Side-chain changes in a minibinder against a putative transcriptional regulator

The site on this putative transcriptional regulatory protein from Alphaproteobacteria mixes aliphatic side chains on helices with charged groups and polar loops. A binder has to cover the nonpolar surface while leaving the polar groups either water or a partner. The starting design is a helical minibinder of 77 residues. All structures and binding effects here come from computation, and none is measured.

Target sequence: MEMNIRDVLAVNLKRLRRTKGVSQEELAHRADIDRTYISLVERSRNAVSIDVLAALAAGLGVEPADLLKPTPPTVDLNKKGRRTRNR

Starting binder: MSARERLRRRLRRIARTLLSVLPVAALEHEQEFVNIFYNTMKGAKKGASEADKRAIERSERKTMAAARAEIARRRAQ

The two are predicted to dock like this:
Amino acid sequence: MEMNIRDVLAVNLKRLRRTKGVSQEELAHRADIDRTYISLVERSRNAVSIDVLAALAAGLGVEPADLLKPTPPTVDLNKKGRRTRNR
Amino acid sequence: MSARERLRRRLRRIARTLLSVLPVAALEHEQEFVNIFYNTMKGAKKGASEADKRAIERSERKTMAAARAEIARRRAQ
């Protein structure tokens, strides 16, 4: 099933941002982007510019393609309860 | 870092970003990314000096040529 680009970006941006422990406001500072714009993107309300996509990826330390890859169903369970690597 | 160096870095990042996402985008989204790219470059020219606008437009042409090649390659698969 093909998701639209706004939904794919919203899911991946929110997941990656939260996994990295970065607030919307902190990401806005890192990426030099309006926090309102980040909020709209995460709510599937807006498309992104390429410049914004690149800046968001850089602010999170990921590749831009990571923000657009179809997300496997790991978003809601694989990271729960595993806060430590234990090694 | 100078404003010109900052612009050059940003233009390279935009180009690299477009070309990195096209292979993972669904085929129906390719035109949407092309439109988003042109809107991005239009935004980058907003308030820019004439010299910077020319640099942006040069980057735009080079990047779009590469993107069209990638789109054509994907459609041939």

Each candidate is made from the incumbent, the best design so far, and compared with it. Mutations are always in the binder.

1. Val21 to Glu changes a residue of the first helix that rests against target Pro64 and Leu68. The candidate is far inferior by the score and is dropped. No reliable binding pose emerges, probably because this nonpolar patch cannot repay the cost of stripping water from a carboxylate.

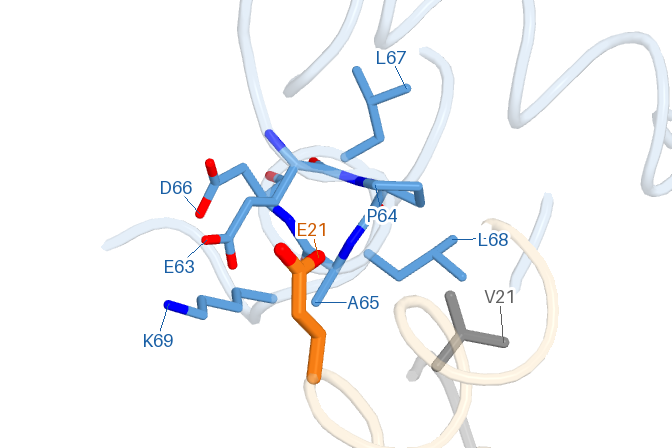
Val21 to Glu, overlaid on the incumbent's pose near target Pro64 and Leu68, with the old side chain gray, the new one orange and target residues blue. The close-ups each come from a single predicted structure, whose polar contacts are dashed; the text follows the consensus of the predictions, so the two can differ.

2. Val24 to Phe, Ile36 to Trp and Thr40 to Phe come together. Val24, in a loop, touches target Ala65; Ile36 and Thr40, on the second helix, cover target Ser49 and Ile50, with Thr40 hydrogen-bonding to the latter's backbone. The set is predicted to destabilize the complex severely and is discarded. The binder's placement becomes uncertain. Three aromatic groups may overcrowd the interface, though none can be blamed individually.

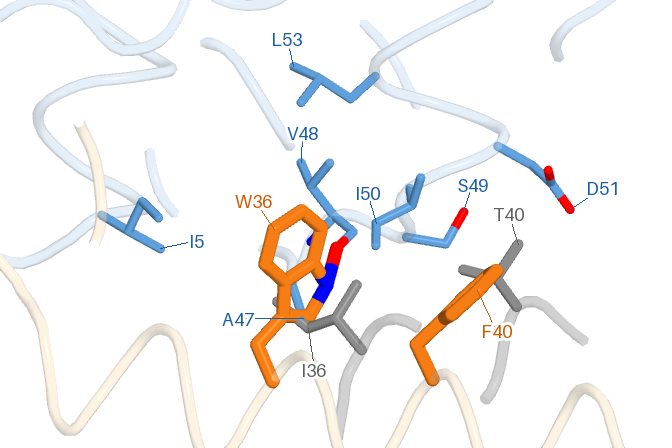
Ile36 to Trp and Thr40 to Phe beside target Ile5, Ser49 and Ile50.

3. Glu28 to His replaces an acid on the second helix that lies against the similarly charged target Glu2. The score is essentially unchanged, so Glu28 stays. His28 hydrogen-bonds to target Glu2, and binder Phe33 gains contact with target Ile50. Water may already screen the two acids, leaving little to gain.

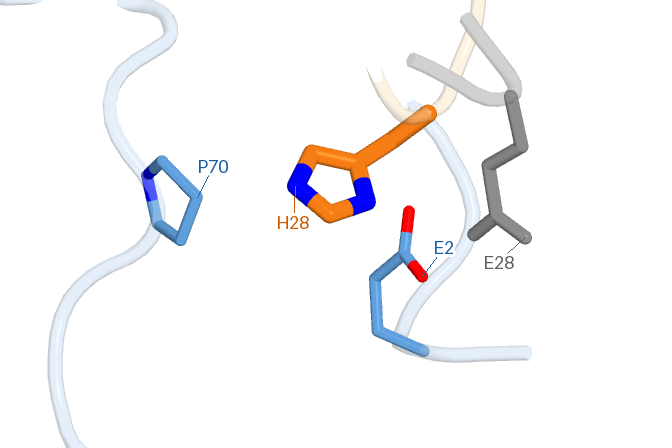
Glu28 to His near target Glu2 and Pro70, with the incumbent overlaid on the candidate's pose.

4. Thr40 to Trp, alone, alters the residue that touches target Ser49 and bonds to the target Ile50 backbone. This is computed to be highly unfavorable, and the incumbent stands. No dependable pose is found; the indole likely neither fits the space nor reproduces the hydrogen bond.

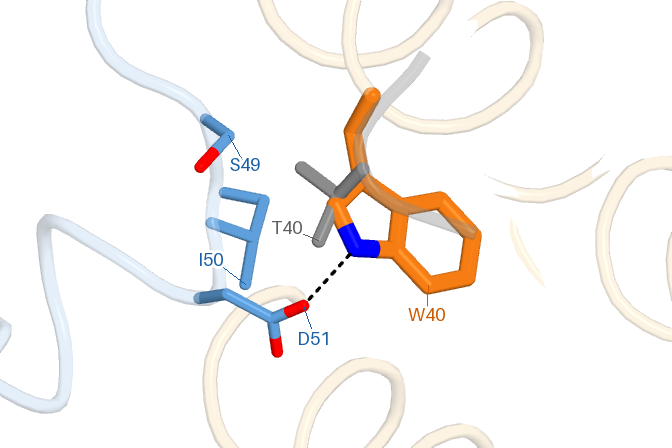
Thr40 to Trp beside target Ser49, Ile50 and Asp51.

5. Val24 to Leu lengthens the loop side chain on target Ala65. The mutation is expected to hurt and is not kept. Leu24 still meets target Ala65, and binder Val21 now does too, so the contacts do not explain the loss.

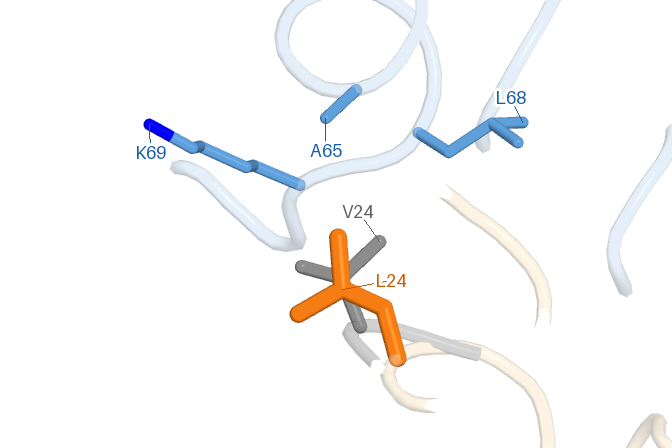
Val24 to Leu with target Ala65, Leu68 and Lys69.

6. Thr40 to Ile keeps a branched side chain against target Ser49 and Ile50 but removes the hydroxyl. A much weaker binder is expected, and Thr40 is retained. The candidate has no well-defined pose. Since even this modest enlargement is costly, the hydrogen bond to the target backbone probably matters, perhaps along with a tight fit.

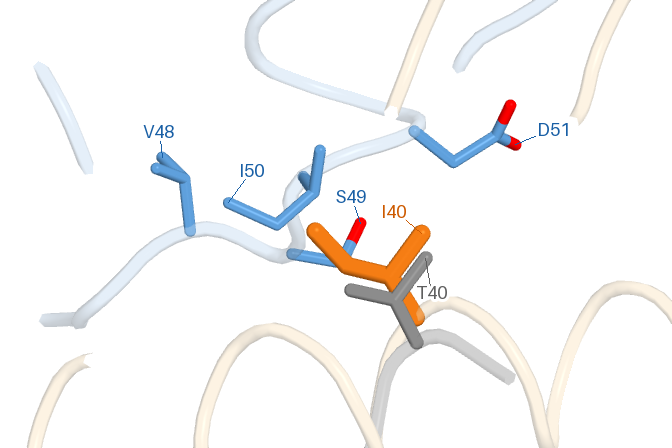
Thr40 to Ile, overlaid on the incumbent's pose by target Ser49 and Ile50.

7. Arg10 to Glu reverses the charge of a first-helix residue that forms a salt bridge with target Asp51. By the score it is far inferior, and Arg10 stays. The binder cannot be placed reliably, plausibly because an attraction has become a repulsion between acids.

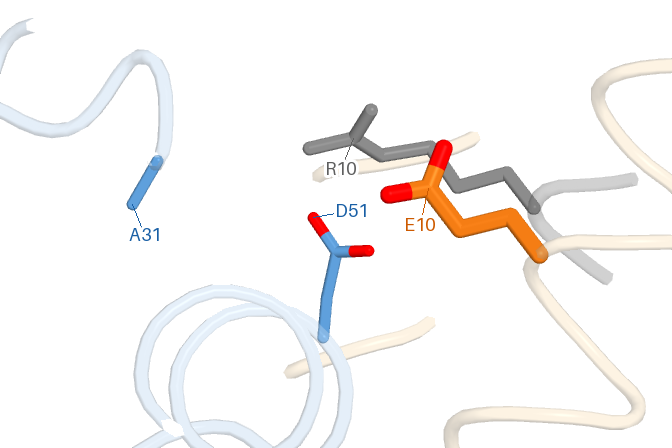
Arg10 to Glu, overlaid on the incumbent's pose near target Ala31 and Asp51.

8. Tyr38 to Leu changes a second-helix residue with no persistent target contact. The mutation is computed to be favorable, and the candidate becomes the incumbent. Leu38 makes no lasting contact either, so any benefit is presumably indirect, perhaps through leucine's greater preference for helices.

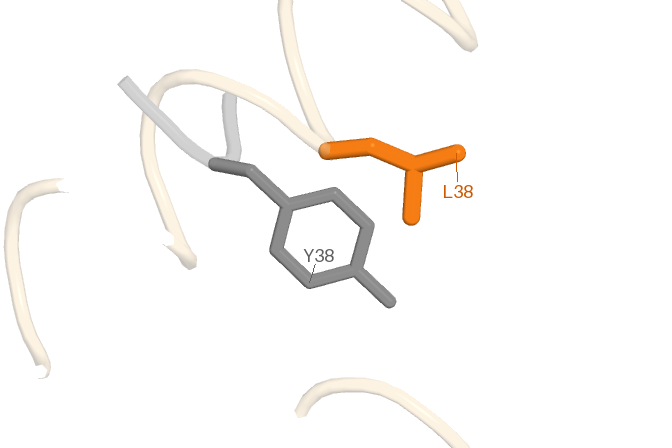
Tyr38 to Leu, with no target residue near enough to be drawn.

9. His29 to Phe, Glu32 to Met and Thr40 to Tyr all fall on the second helix. His29 bonds to the backbone of target Met3 and touches target Asn4 and Ile5; Glu32 also meets that isoleucine, while Thr40 bonds to target Ile50. The combination is expected to hurt greatly and is set aside. No credible pose results. Losing both backbone hydrogen bonds could be responsible, but the effects are not separated.

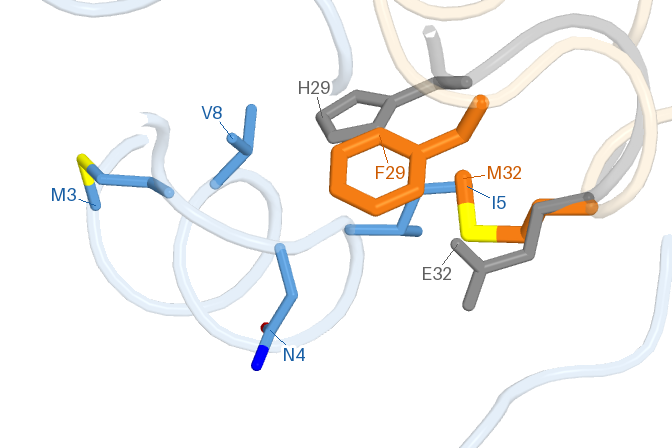
His29 to Phe and Glu32 to Met, overlaid on the incumbent's pose by target Met3, Asn4 and Ile5.

10. Val21 to Ala, Phe33 to Leu and Glu70 to Ile span all three helices. Val21 contacts target Pro64 and Leu68, Phe33 contacts target Ile5 and Leu68, and Glu70 has no regular target partner. Superior by the score, this candidate takes over as incumbent. Ala21 only grazes target Ala65 and Leu68, Leu33 keeps the ring's partners, and Ile70 stays off the interface. These contacts neither explain the gain nor single out a mutation.

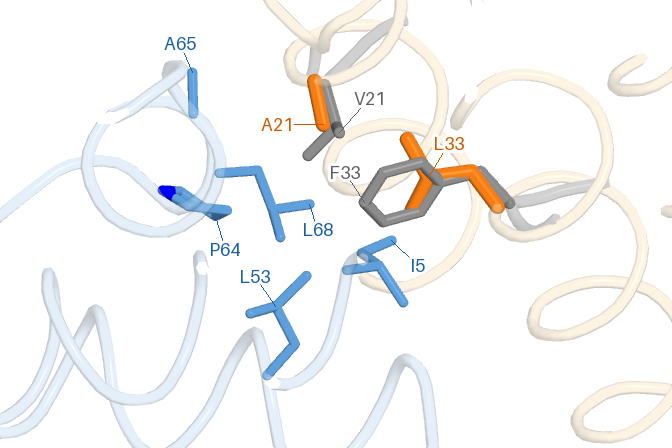
Phe33 to Leu and Val21 to Ala among target Ile5, Pro64, Ala65 and Leu68.

11. Ile14 to Val, Ala26 to Arg and Phe37 to Arg are combined. Ile14, on the first helix, lies against target Ile50 and Asp51; loop residue Ala26 brushes target Pro70, and Phe37, on the second helix, just reaches target Ile50. The set is computed to be strongly unfavorable and is dropped. Its pose is unresolved. Less packing and a new charge around target Ile50 are possible causes.

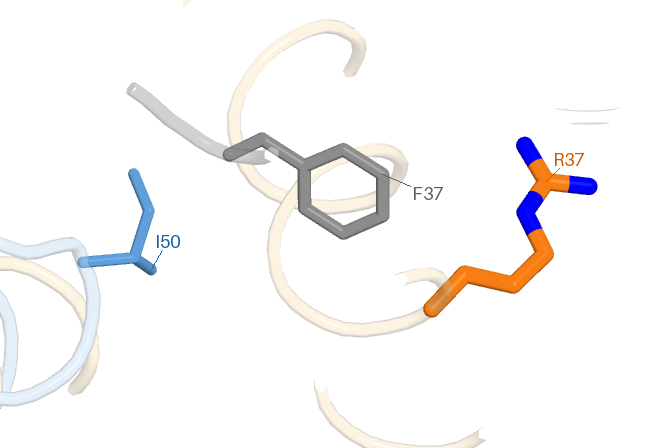
Phe37 to Arg, overlaid on the incumbent's pose next to target Ile50.

12. Leu18 to Phe enlarges a first-helix residue that does not consistently reach the target. It is predicted to stabilize the complex and is carried forward. Phe18 now sits against target Ile50, suggesting that the ring spans a gap and buries more of that hydrophobic side chain.

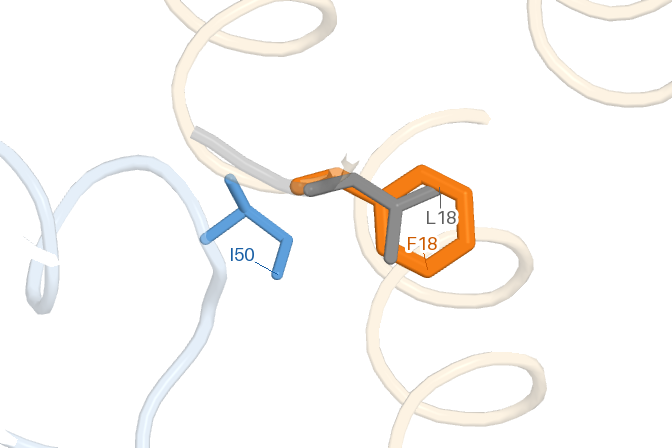
Leu18 to Phe beside target Ile50.

13. Glu32 to Tyr puts a ring where the acid leans on target Ile5. The candidate is expected to be a far weaker binder, so Glu32 remains. Tyr32 touches the same residue, and the contacts alone give no reason. The ring may fit poorly, or the negative charge may be useful near target Arg6.

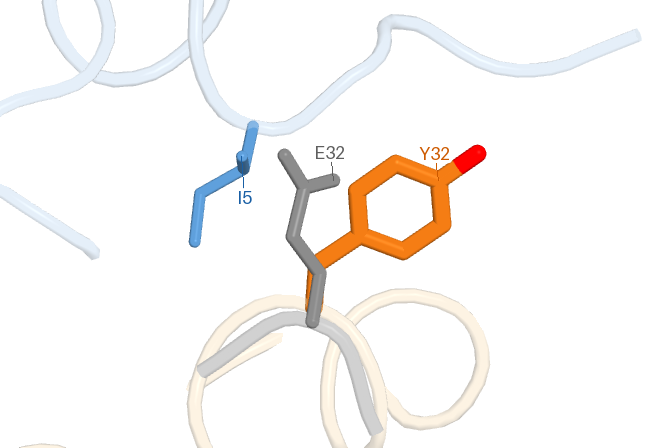
Glu32 to Tyr beside target Ile5.

14. His29 to Arg changes the residue bonded to the target Met3 backbone and lying over target Asn4 and Ile5. The mutation is predicted to destabilize the complex and is rejected. Arg29 keeps those interactions and adds packing against target Met3, while binder Glu32 gains a hydrogen bond to the target Ile5 backbone. The cost of confining a long, charged side chain may outweigh these additions.

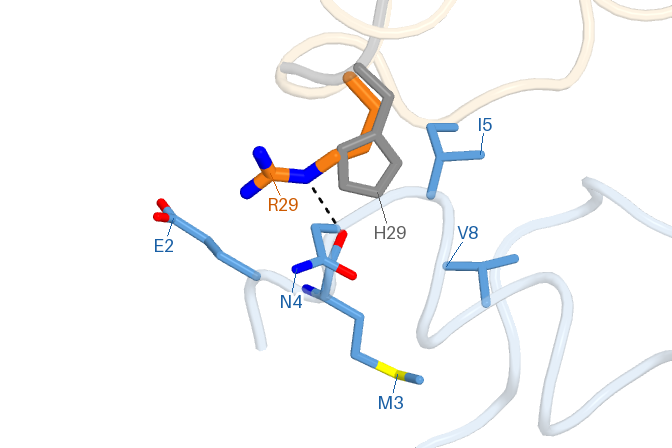
His29 to Arg with target Met3, Asn4 and Ile5.

15. Ala21 to Val, Ala25 to Val and Phe37 to Met alter residues with only glancing contacts: Ala21 with target Ala65 and Leu68, loop residue Ala25 with target Leu68, and Phe37 with target Ile50. Together they are expected to help, and all enter the incumbent. Val21 regains target Pro64 and Leu68, Val25 skims target Leu68 and Pro70, and Met37 settles against target Ile50, although binder Leu33 loses target Leu68. Closer nonpolar packing is a likely reason, with each mutation's share unknown.

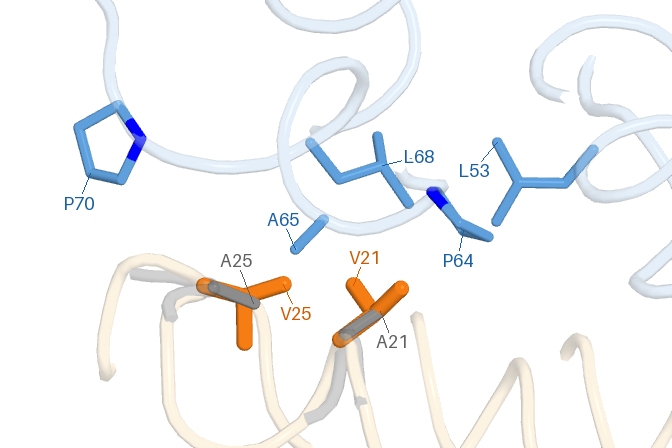
Ala21 to Val and Ala25 to Val near target Pro64, Leu68 and Pro70.

16. Glu28 to Lys reverses the charge next to target Glu2. The change is computed to be about neutral and is not adopted. Lys28 makes only faint contact with target Met3 and forms no salt bridge, again suggesting that charge matters little here.

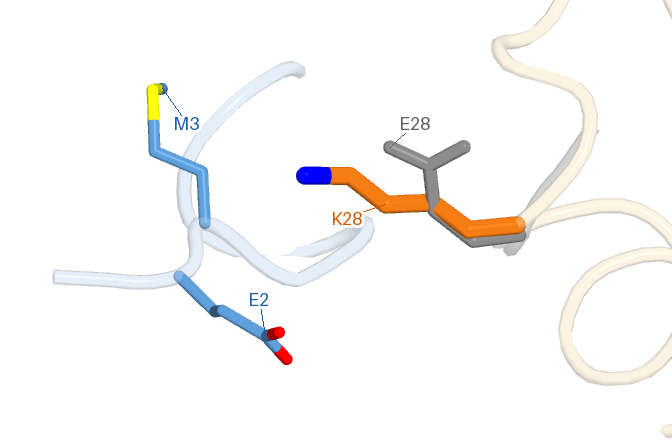
Glu28 to Lys near target Glu2 and Met3.

17. Met37 to Trp enlarges a side chain resting on target Ile50. Candidate and incumbent are about level by the score, and Met37 stays. Trp37 contacts the same residue, so there appears to be room for a ring but little extra surface to bury.

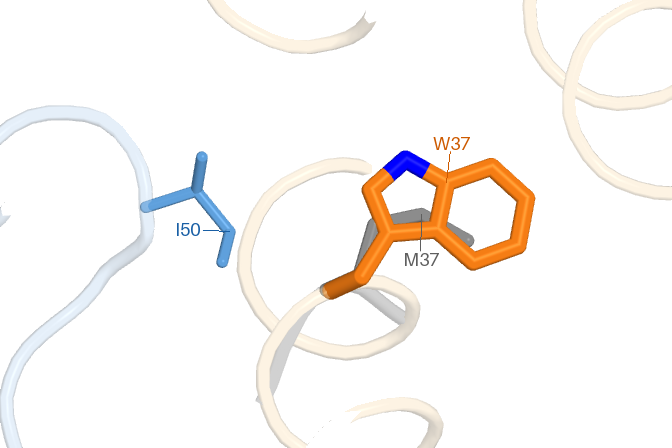
Met37 to Trp beside target Ile50.

18. His29 to Asn places an amide where the imidazole meets target Met3, Asn4 and Ile5. Predicted binding hardly changes, and His29 is kept. Asn29 preserves the packing and the bond to the target Met3 backbone, while binder Glu32 gains one to the target Ile5 backbone. A compact polar side chain seems sufficient.

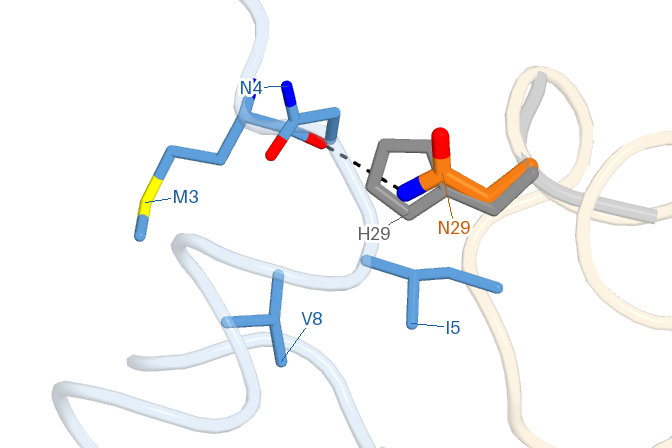
His29 to Asn with target Met3, Asn4 and Ile5.

The best design overall is candidate 15, far superior to the start by the score and with a confidently predicted interface. It carries Leu18 to Phe, Ala25 to Val, Phe33 to Leu, Phe37 to Met, Tyr38 to Leu and Glu70 to Ile, with position 21 back at valine.

Final binder: MSARERLRRRLRRIARTFLSVLPVVALEHEQELVNIMLNTMKGAKKGASEADKRAIERSERKTMAAARAIIARRRAQ

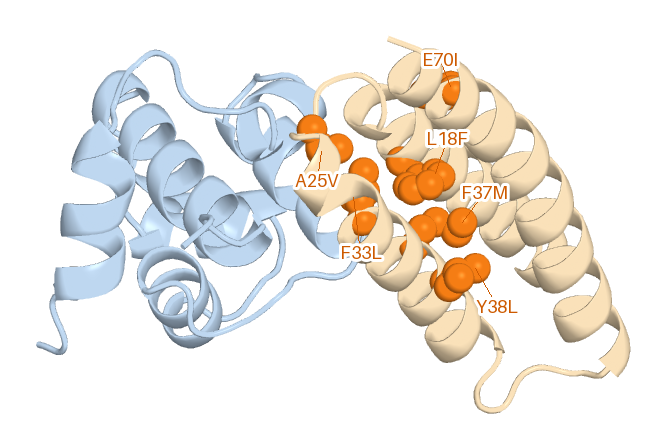
The whole final complex, with the target pale blue, the binder pale orange and side chains that differ from the start as orange spheres.

The predictions favor a binder that surrounds target Ile50 with nonpolar groups, supplied here by Ile14, Thr17, Phe18, Ile36 and Met37. The ring at position 18 is favorable on its own, and position 37 accepts Met or Trp. Binder Val21 covers target Pro64 and Leu68, Leu33 meets target Ile5, and Val is preferred to Leu at position 24. Away from the interface, Leu is preferred to Tyr at position 38.

Around this core, the favored polar residues are Thr40 for the target Ile50 backbone, Arg10 for target Asp51, His or Asn at position 29 for the target Met3 backbone, and Glu32, which forms a salt bridge with target Arg6 in the final model. Binder position 28 tolerates either charge. The changes to avoid, by these predictions, are acids at binder positions 10 and 21, Arg at 29, Tyr at 32, and larger hydrophobic replacements for Thr40.